# An antibody Fv against the Pyrobaculum aerophilum sliding clamp

The binder covered a hydrophobic pocket on DNA polymerase sliding clamp 1 (pcn1) from Pyrobaculum aerophilum, along with the charged and proline-containing loops around it. All structures and binding effects described here were inferred by computation, and none was measured.

Target sequence: MAKQVLTYIDAKEFAYIIDSISVLVEEANFLIRNDGLYLRALDVSRTAMVDLAIPKESFEEFPEVEELRFGLNFKELKKLLRRVKKGDKISMEFEEGRVRIKLIGKSVRSIVVPSIEVVGEELPTPKVVYTAMVKAASDVLATAVKDADAVADEVKFEASEEALIISASSDKGEVEVKLDKNSELVYEFDVKEPASARFSLEYLVDITSKTSKISDIVTIELATAKPIYLSFDIPAGGKISYFIAPRVE

Starting Fv: VH: QVQLQQSGPGLVKPSQTLSLTCAISGDSVSSNSAAWNWIRQSPSRGLEWLGRTYYRSKWYNDYAESVKSRITINPDTSKNQFSLQLNSVTPEDTAVYYCARDEGSQASMLEYFGTGAFDIWGQGTMVTVSS VL: DIQMTQSPSSLSASVGDRVTITCRTSQSISSYLNWYQQKPGKAPKLLIYAASSLQSGVPSRFSGSGSGTDFTLTISSLQPEDFATYYCQQSYTFGQGTKVEIK

Numbering runs sequentially along each chain. Binder residues are labelled heavy-chain or light-chain, and each mutant was compared with the reference, meaning the best design up to that point.

## 1. Heavy-chain Leu110 to Ala and Glu111 to Asp

Both mutations lay in CDR-H3, where heavy-chain Leu110 rested against target Arg46 and heavy-chain Glu111 had no persistent target contact. Predicted affinity fell sharply, and the starting design remained the reference.

The mutant could not be placed reliably on the clamp. Alanine may have offered too little surface to the arginine, or the shorter aspartate may have disturbed the loop.

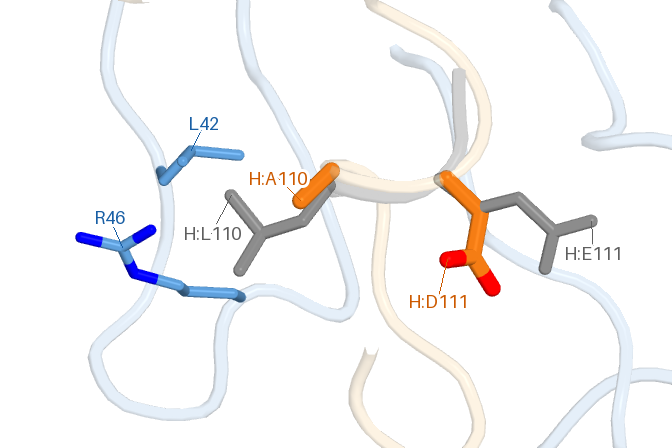
Heavy-chain Leu110 to Ala and Glu111 to Asp with target Leu42 and Arg46; old side chains are gray, new ones orange and target residues blue. Here and below, any dashes link polar atoms that lie close in one sampled model; the discussion ignores those that don't recur across predictions.

## 2. Heavy-chain Leu110 to Glu, Glu111 to Asp and Thr115 to Tyr

Of these CDR-H3 residues, only heavy-chain Leu110 consistently touched the target, at Arg46. The mutant was far inferior by the score and was dropped.

No dependable binding geometry emerged. Glutamate could in principle pair with the arginine, but any such benefit did not rescue this combination.

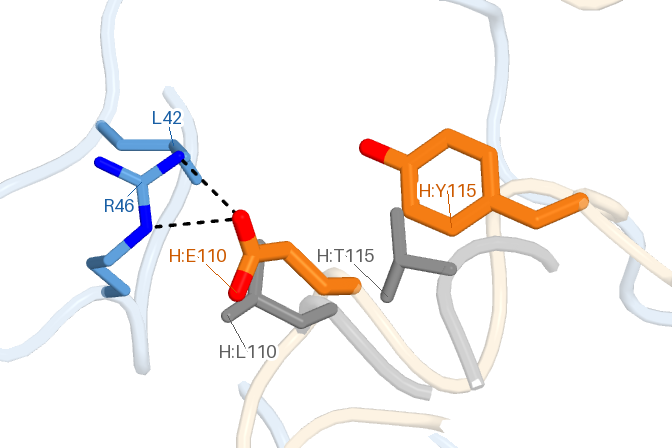
Heavy-chain Leu110 to Glu and Thr115 to Tyr, with target Leu42 and Arg46.

## 3. Heavy-chain Leu110 to Glu and Glu111 to Asp; light-chain Ser31 to Arg

The same acidic pair, which replaced the leucine lying on target Arg46, was combined with a CDR-L1 mutation. Light-chain Ser31 had no stable target partner. Together the mutations were predicted to weaken binding greatly, and none was kept.

The modelled complex was too uncertain for contacts to be read. Changing the third mutation had not helped, which cast suspicion on the shared pair.

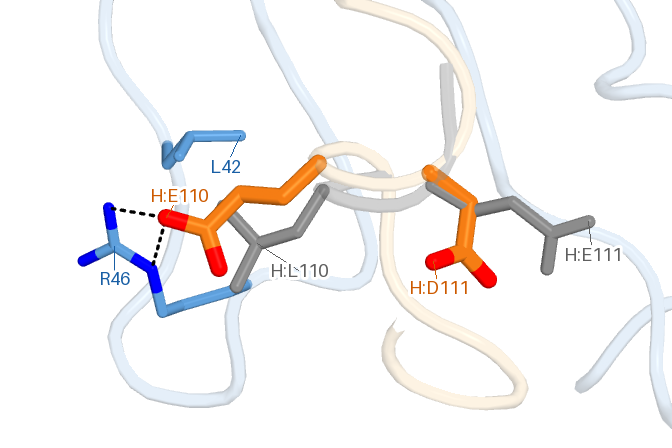
Heavy-chain Leu110 to Glu and Glu111 to Asp, with target Leu42 and Arg46.

## 4. Heavy-chain Ala107 to Arg, Leu110 to Glu and Glu111 to Asp

Heavy-chain Ala107 only grazed target Thr47, Ala245, Pro246 and Val248, while the acidic pair again altered the contact with target Arg46. The set was expected to reduce affinity severely, so the reference stood.

Again there was no trustworthy pose. Arginine may have been too bulky, but every mutant so far had both lost heavy-chain Leu110 and gained heavy-chain Asp111, and either offered a simpler explanation.

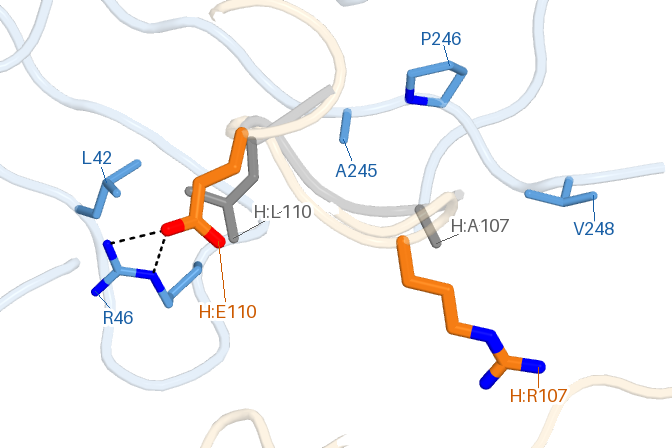
Heavy-chain Ala107 to Arg and Leu110 to Glu, with target Leu42, Arg46, Ala245, Pro246 and Val248.

## 5. Heavy-chain Met109 to Ile and Leu110 to Glu; light-chain Ser91 to Glu

Heavy-chain Met109 filled the pocket formed by target Leu42, Thr47, Ala48, Pro126, Pro227, Phe243, Ile244 and Ala245. Heavy-chain Leu110 lay on target Arg46, and light-chain Ser91 in CDR-L3 hydrogen-bonded to target Lys127. Predicted affinity rose, and this mutant became the reference.

Heavy-chain Ile109 traded target Pro126 for Met49 and preserved the backbone hydrogen bond to target Arg46. Heavy-chain Glu110 formed a salt bridge with that arginine, despite sitting near the like-charged target Glu121, and light-chain Glu91 formed one with target Lys127. Charge pairing around the pocket plausibly helped, although no mutation was isolated. Since heavy-chain Glu110 was tolerated here, Asp111 became the likelier cause of the earlier losses.

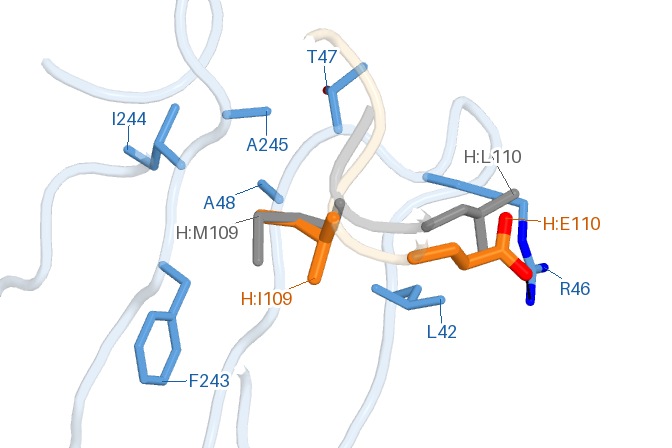
Heavy-chain Met109 to Ile and Leu110 to Glu, with target Leu42, Arg46, Thr47, Ala48, Phe243, Ile244 and Ala245.

## 6. Heavy-chain Ile109 to Met and Glu111 to Asp; light-chain Glu91 to Tyr

In the new reference, heavy-chain Ile109 occupied the pocket, light-chain Glu91 paired with target Lys127, and heavy-chain Glu111 still lacked a lasting target contact. This mutant was far inferior by the score and was discarded.

Its placement was unresolved. Tyrosine could not supply a salt bridge, but the recurring heavy-chain Asp111 was also suspect.

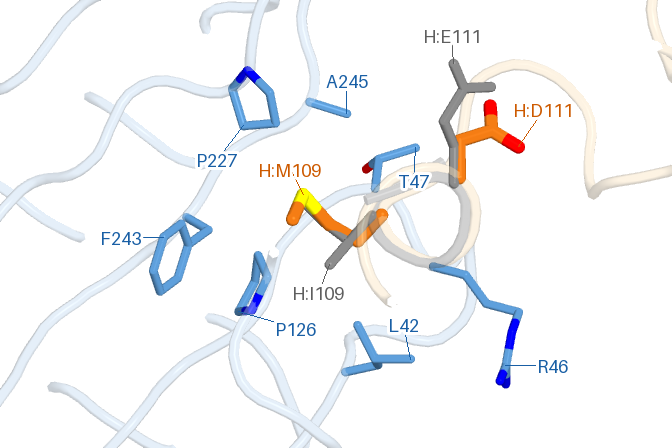
Heavy-chain Ile109 to Met and Glu111 to Asp, with target Leu42, Arg46, Thr47, Pro126, Pro227, Phe243 and Ala245.

## 7. Heavy-chain Ile109 to Met and Glu111 to Gln; light-chain Glu91 to Ser

The pocket residue and the partner of target Lys127 reverted to their starting identities, while heavy-chain Glu111 lost its charge. Predicted affinity fell steeply, leaving the reference unchanged.

No credible complex was obtained. Aspartate had preserved the charge and glutamine the length, yet both accompanied large losses. Heavy-chain Glu111 may therefore have needed both properties to support the loop's shape, although its target contacts offered no explanation.

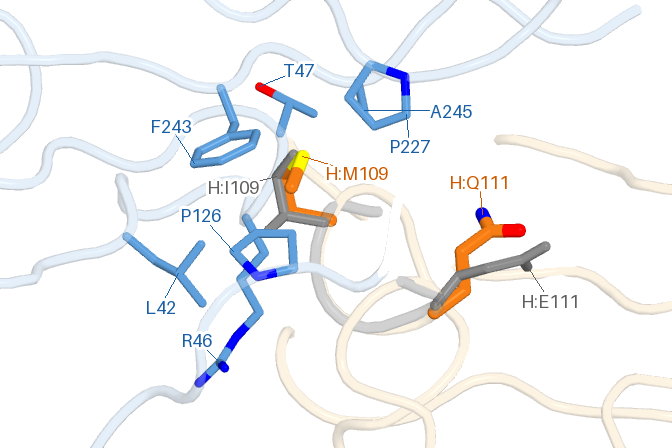
Heavy-chain Ile109 to Met and Glu111 to Gln, with target Leu42, Arg46, Thr47, Pro126, Pro227, Phe243 and Ala245.

## 8. Heavy-chain Ile109 to Met and Gly116 to Asp

The pocket isoleucine changed together with heavy-chain Gly116, a CDR-H3 residue without a regular target contact. The pair was predicted to weaken binding and was not retained.

Methionine again reached target Pro126 instead of Met49, and the aspartate found no steady partner. Heavy-chain Tyr112 lost its packing against target Pro126 and Lys226, while light-chain Ser31 exchanged a backbone hydrogen bond with target Glu122 for a bond to Glu121. The lost packing may have mattered, but neither mutation could be blamed alone.

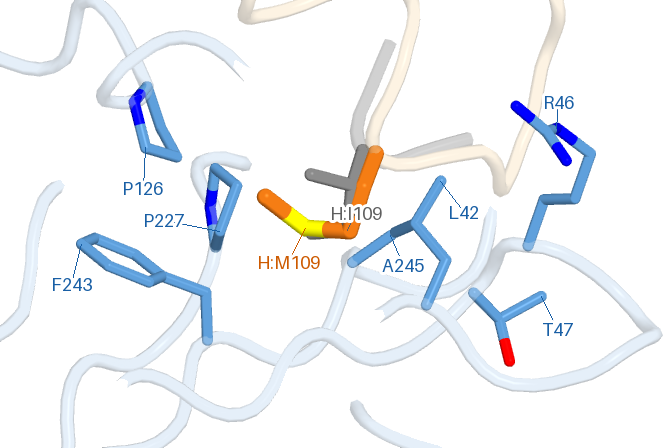
Heavy-chain Ile109 to Met, with target Leu42, Arg46, Thr47, Pro126, Pro227, Phe243 and Ala245.

## 9. Heavy-chain Ile109 to Leu and Glu111 to Asp; light-chain Glu91 to Ser

These mutations changed the branching of the pocket residue, shortened the noncontacting heavy-chain glutamate and removed the acid facing target Lys127. They were expected to reduce affinity greatly, and the reference was kept.

The model gave no reliable interface. Because heavy-chain Asp111 was present again, little could be inferred about leucine in the pocket.

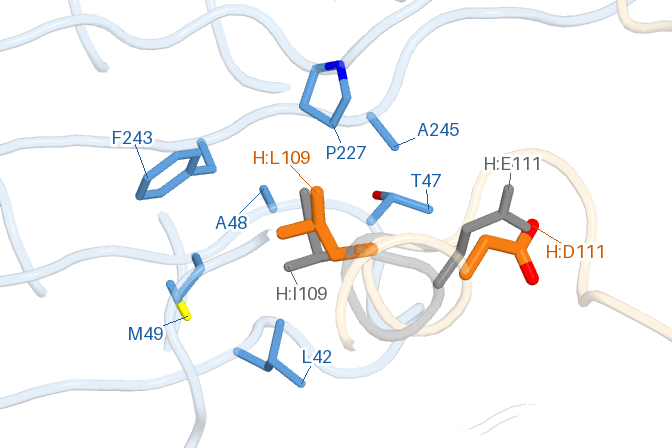
Heavy-chain Ile109 to Leu and Glu111 to Asp, with target Leu42, Thr47, Ala48, Met49, Pro227, Phe243 and Ala245.

## 10. Heavy-chain Gln106 to Pro, Thr115 to Pro and Gly116 to Asp

Heavy-chain Gln106 lay against target Pro246 and Val248, whereas the other two residues made no sustained contact. The mutant was superior by the score, and all three mutations entered the reference.

Heavy-chain Pro106 touched only target Val248, and heavy-chain Pro115 and Asp116 remained without steady partners. Elsewhere, heavy-chain Asn32 reached target Val248, heavy-chain Glu110 met target Leu42, and heavy-chain Phe113 gained a backbone hydrogen bond to target Lys127. Light-chain hydrogen bonds to target Glu122 were lost. Adding prolines and removing a glycine restricts a backbone, so CDR-H3 may have been held closer to its bound shape.

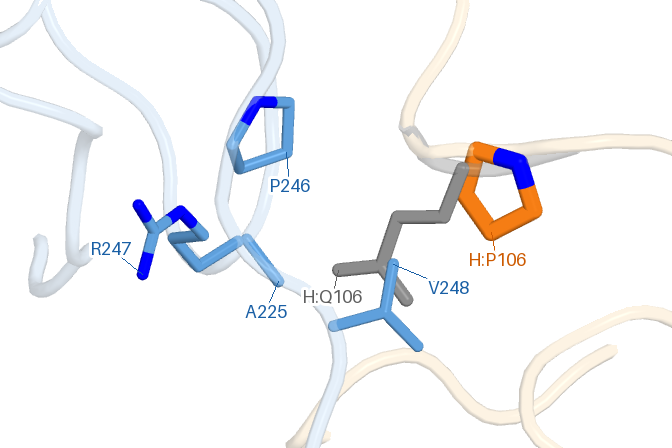
Heavy-chain Gln106 to Pro, with target Ala225, Pro246, Arg247 and Val248.

## 11. Heavy-chain Ile109 to Met

The pocket isoleucine, whose neighbours included target Leu42, Met49 and Phe243, was mutated alone. Predicted affinity was essentially unchanged, and isoleucine stayed.

Methionine swapped target Met49 for Pro126 and kept the backbone bond to target Arg46. Nearby, heavy-chain Phe113 replaced Glu110 against target Leu42, and packing on target Val248 was lost. The pocket apparently accepted either side chain, so the loss in mutant 8 may have reflected heavy-chain Asp116 or Met109 in a loop lacking the prolines.

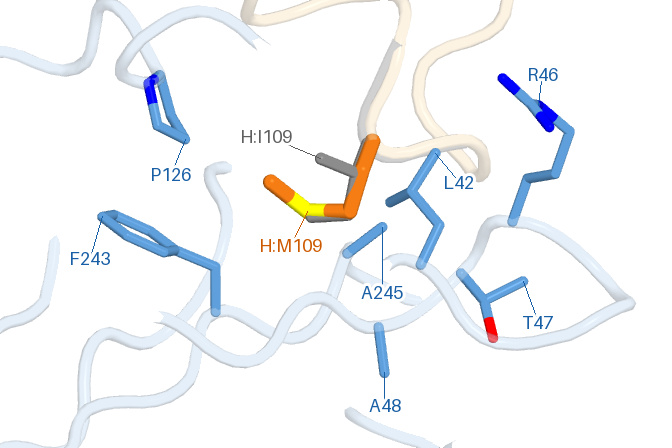
Heavy-chain Ile109 to Met, with target Leu42, Arg46, Thr47, Ala48, Pro126, Phe243 and Ala245.

## 12. Heavy-chain Ile109 to Met; light-chain Glu91 to Ser

The same pocket mutation was paired with replacement of the glutamate that bridged to target Lys127. The mutant was about level by the score and was not adopted.

Light-chain Ser91 hydrogen-bonded to the lysine, suggesting that a neutral polar partner sufficed. This pointed indirectly to heavy-chain Glu110 as a contributor in mutant 5, although the surrounding loop had since changed.

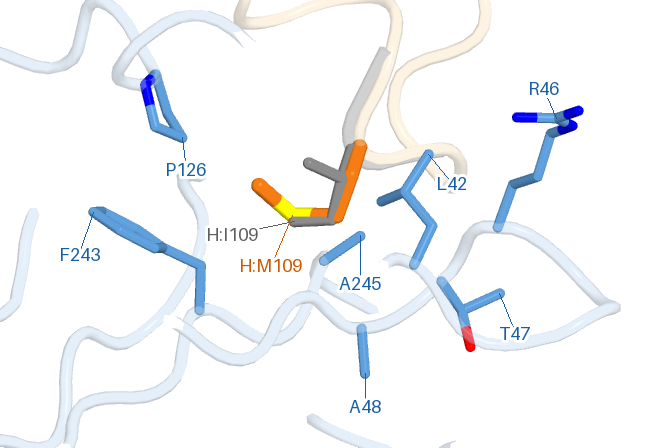
Heavy-chain Ile109 to Met, shown with target Leu42, Arg46, Thr47, Ala48, Pro126, Phe243 and Ala245.

## 13. Heavy-chain Ser57 to Leu

In CDR-H2, heavy-chain Ser57 only brushed target Thr224 and Ala225. The mutation was predicted to strengthen binding slightly and was carried forward.

Leucine settled against both residues, and heavy-chain Asn32 switched from packing against target Val248 to hydrogen-bonding with its backbone. The larger nonpolar side chain probably covered a small patch that serine had left exposed.

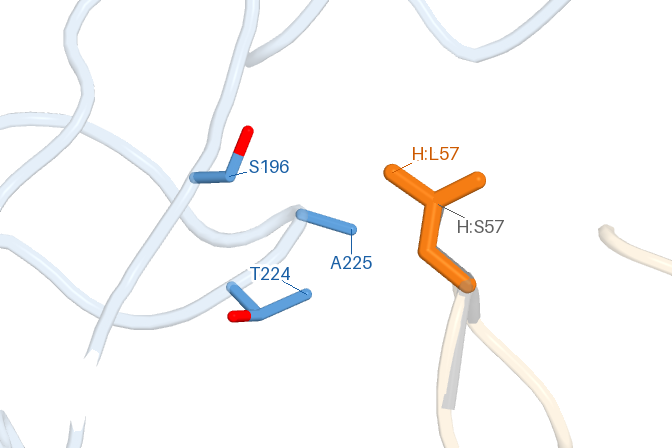
Heavy-chain Ser57 to Leu, with target Ser196, Thr224 and Ala225.

## 14. Heavy-chain Pro106 to Tyr and Ile109 to Leu

Heavy-chain Pro106 rested on target Val248, and heavy-chain Ile109 filled the pocket. Predicted affinity fell sharply, and neither mutation was kept.

No pose was secure enough to explain the loss. Tyrosine may have crowded or loosened the loop, or leucine may have fitted the pocket poorly.

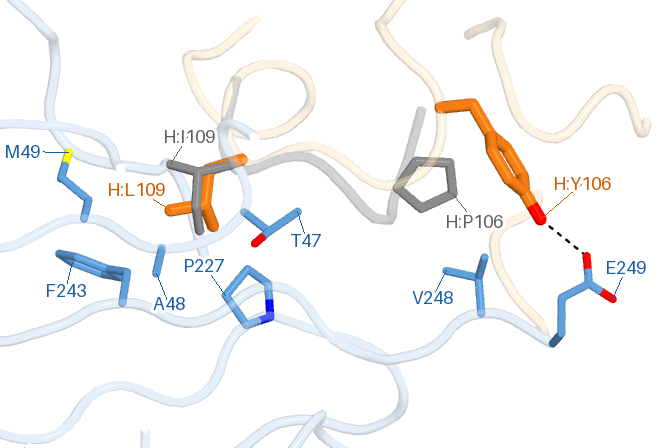
Heavy-chain Ile109 to Leu and Pro106 to Tyr, with target Thr47, Ala48, Met49, Pro227, Phe243, Val248 and Glu249.

## The final design and what the predictions favored

Mutant 13 was the best design, far superior to the start by the score and with a confidently modelled interface. It carried heavy-chain Leu57, Pro106, Ile109, Glu110, Pro115 and Asp116, plus light-chain Glu91.

Final Fv: VH: QVQLQQSGPGLVKPSQTLSLTCAISGDSVSSNSAAWNWIRQSPSRGLEWLGRTYYRLKWYNDYAESVKSRITINPDTSKNQFSLQLNSVTPEDTAVYYCARDEGSPASIEEYFGPDAFDIWGQGTMVTVSS VL: DIQMTQSPSSLSASVGDRVTITCRTSQSISSYLNWYQQKPGKAPKLLIYAASSLQSGVPSRFSGSGSGTDFTLTISSLQPEDFATYYCQQEYTFGQGTKVEIK

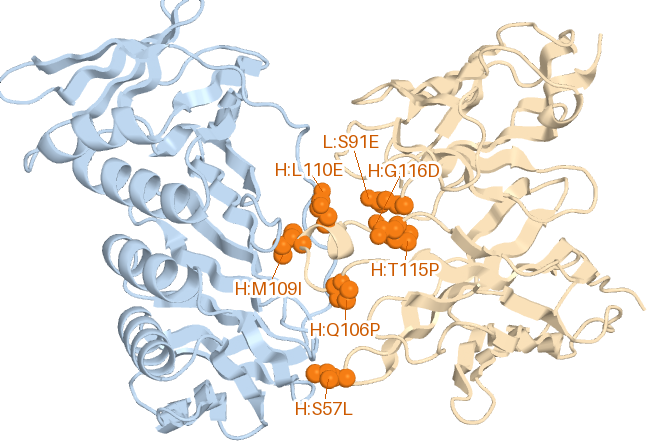
The final complex, with the target pale blue, the binder pale orange and side chains that differ from the start as orange spheres.

The predictions favored isoleucine or methionine at heavy-chain position 109, filling the hydrophobic pocket with its backbone bonded to target Arg46. Beside it, the aromatic heavy-chain Tyr112 and Phe113, never varied, covered nonpolar residues of the target loop from Leu123 to Val128.

Around the pocket, the favored designs offered heavy-chain Glu110 to target Arg46, and glutamate or serine at light-chain position 91 to target Lys127. Heavy-chain Tyr54, Leu57 and Tyr60 engaged target Thr224 to Lys226, while heavy-chain Lys58 paired with target Glu193.

The predictions also favored heavy-chain Pro106, Pro115 and Asp116 as a set. Heavy-chain Leu109 appeared only in poor mutants, though never alone. The clearest change to avoid was replacing heavy-chain Glu111: it had no steady target contact, yet every mutant that altered it suffered a large predicted loss.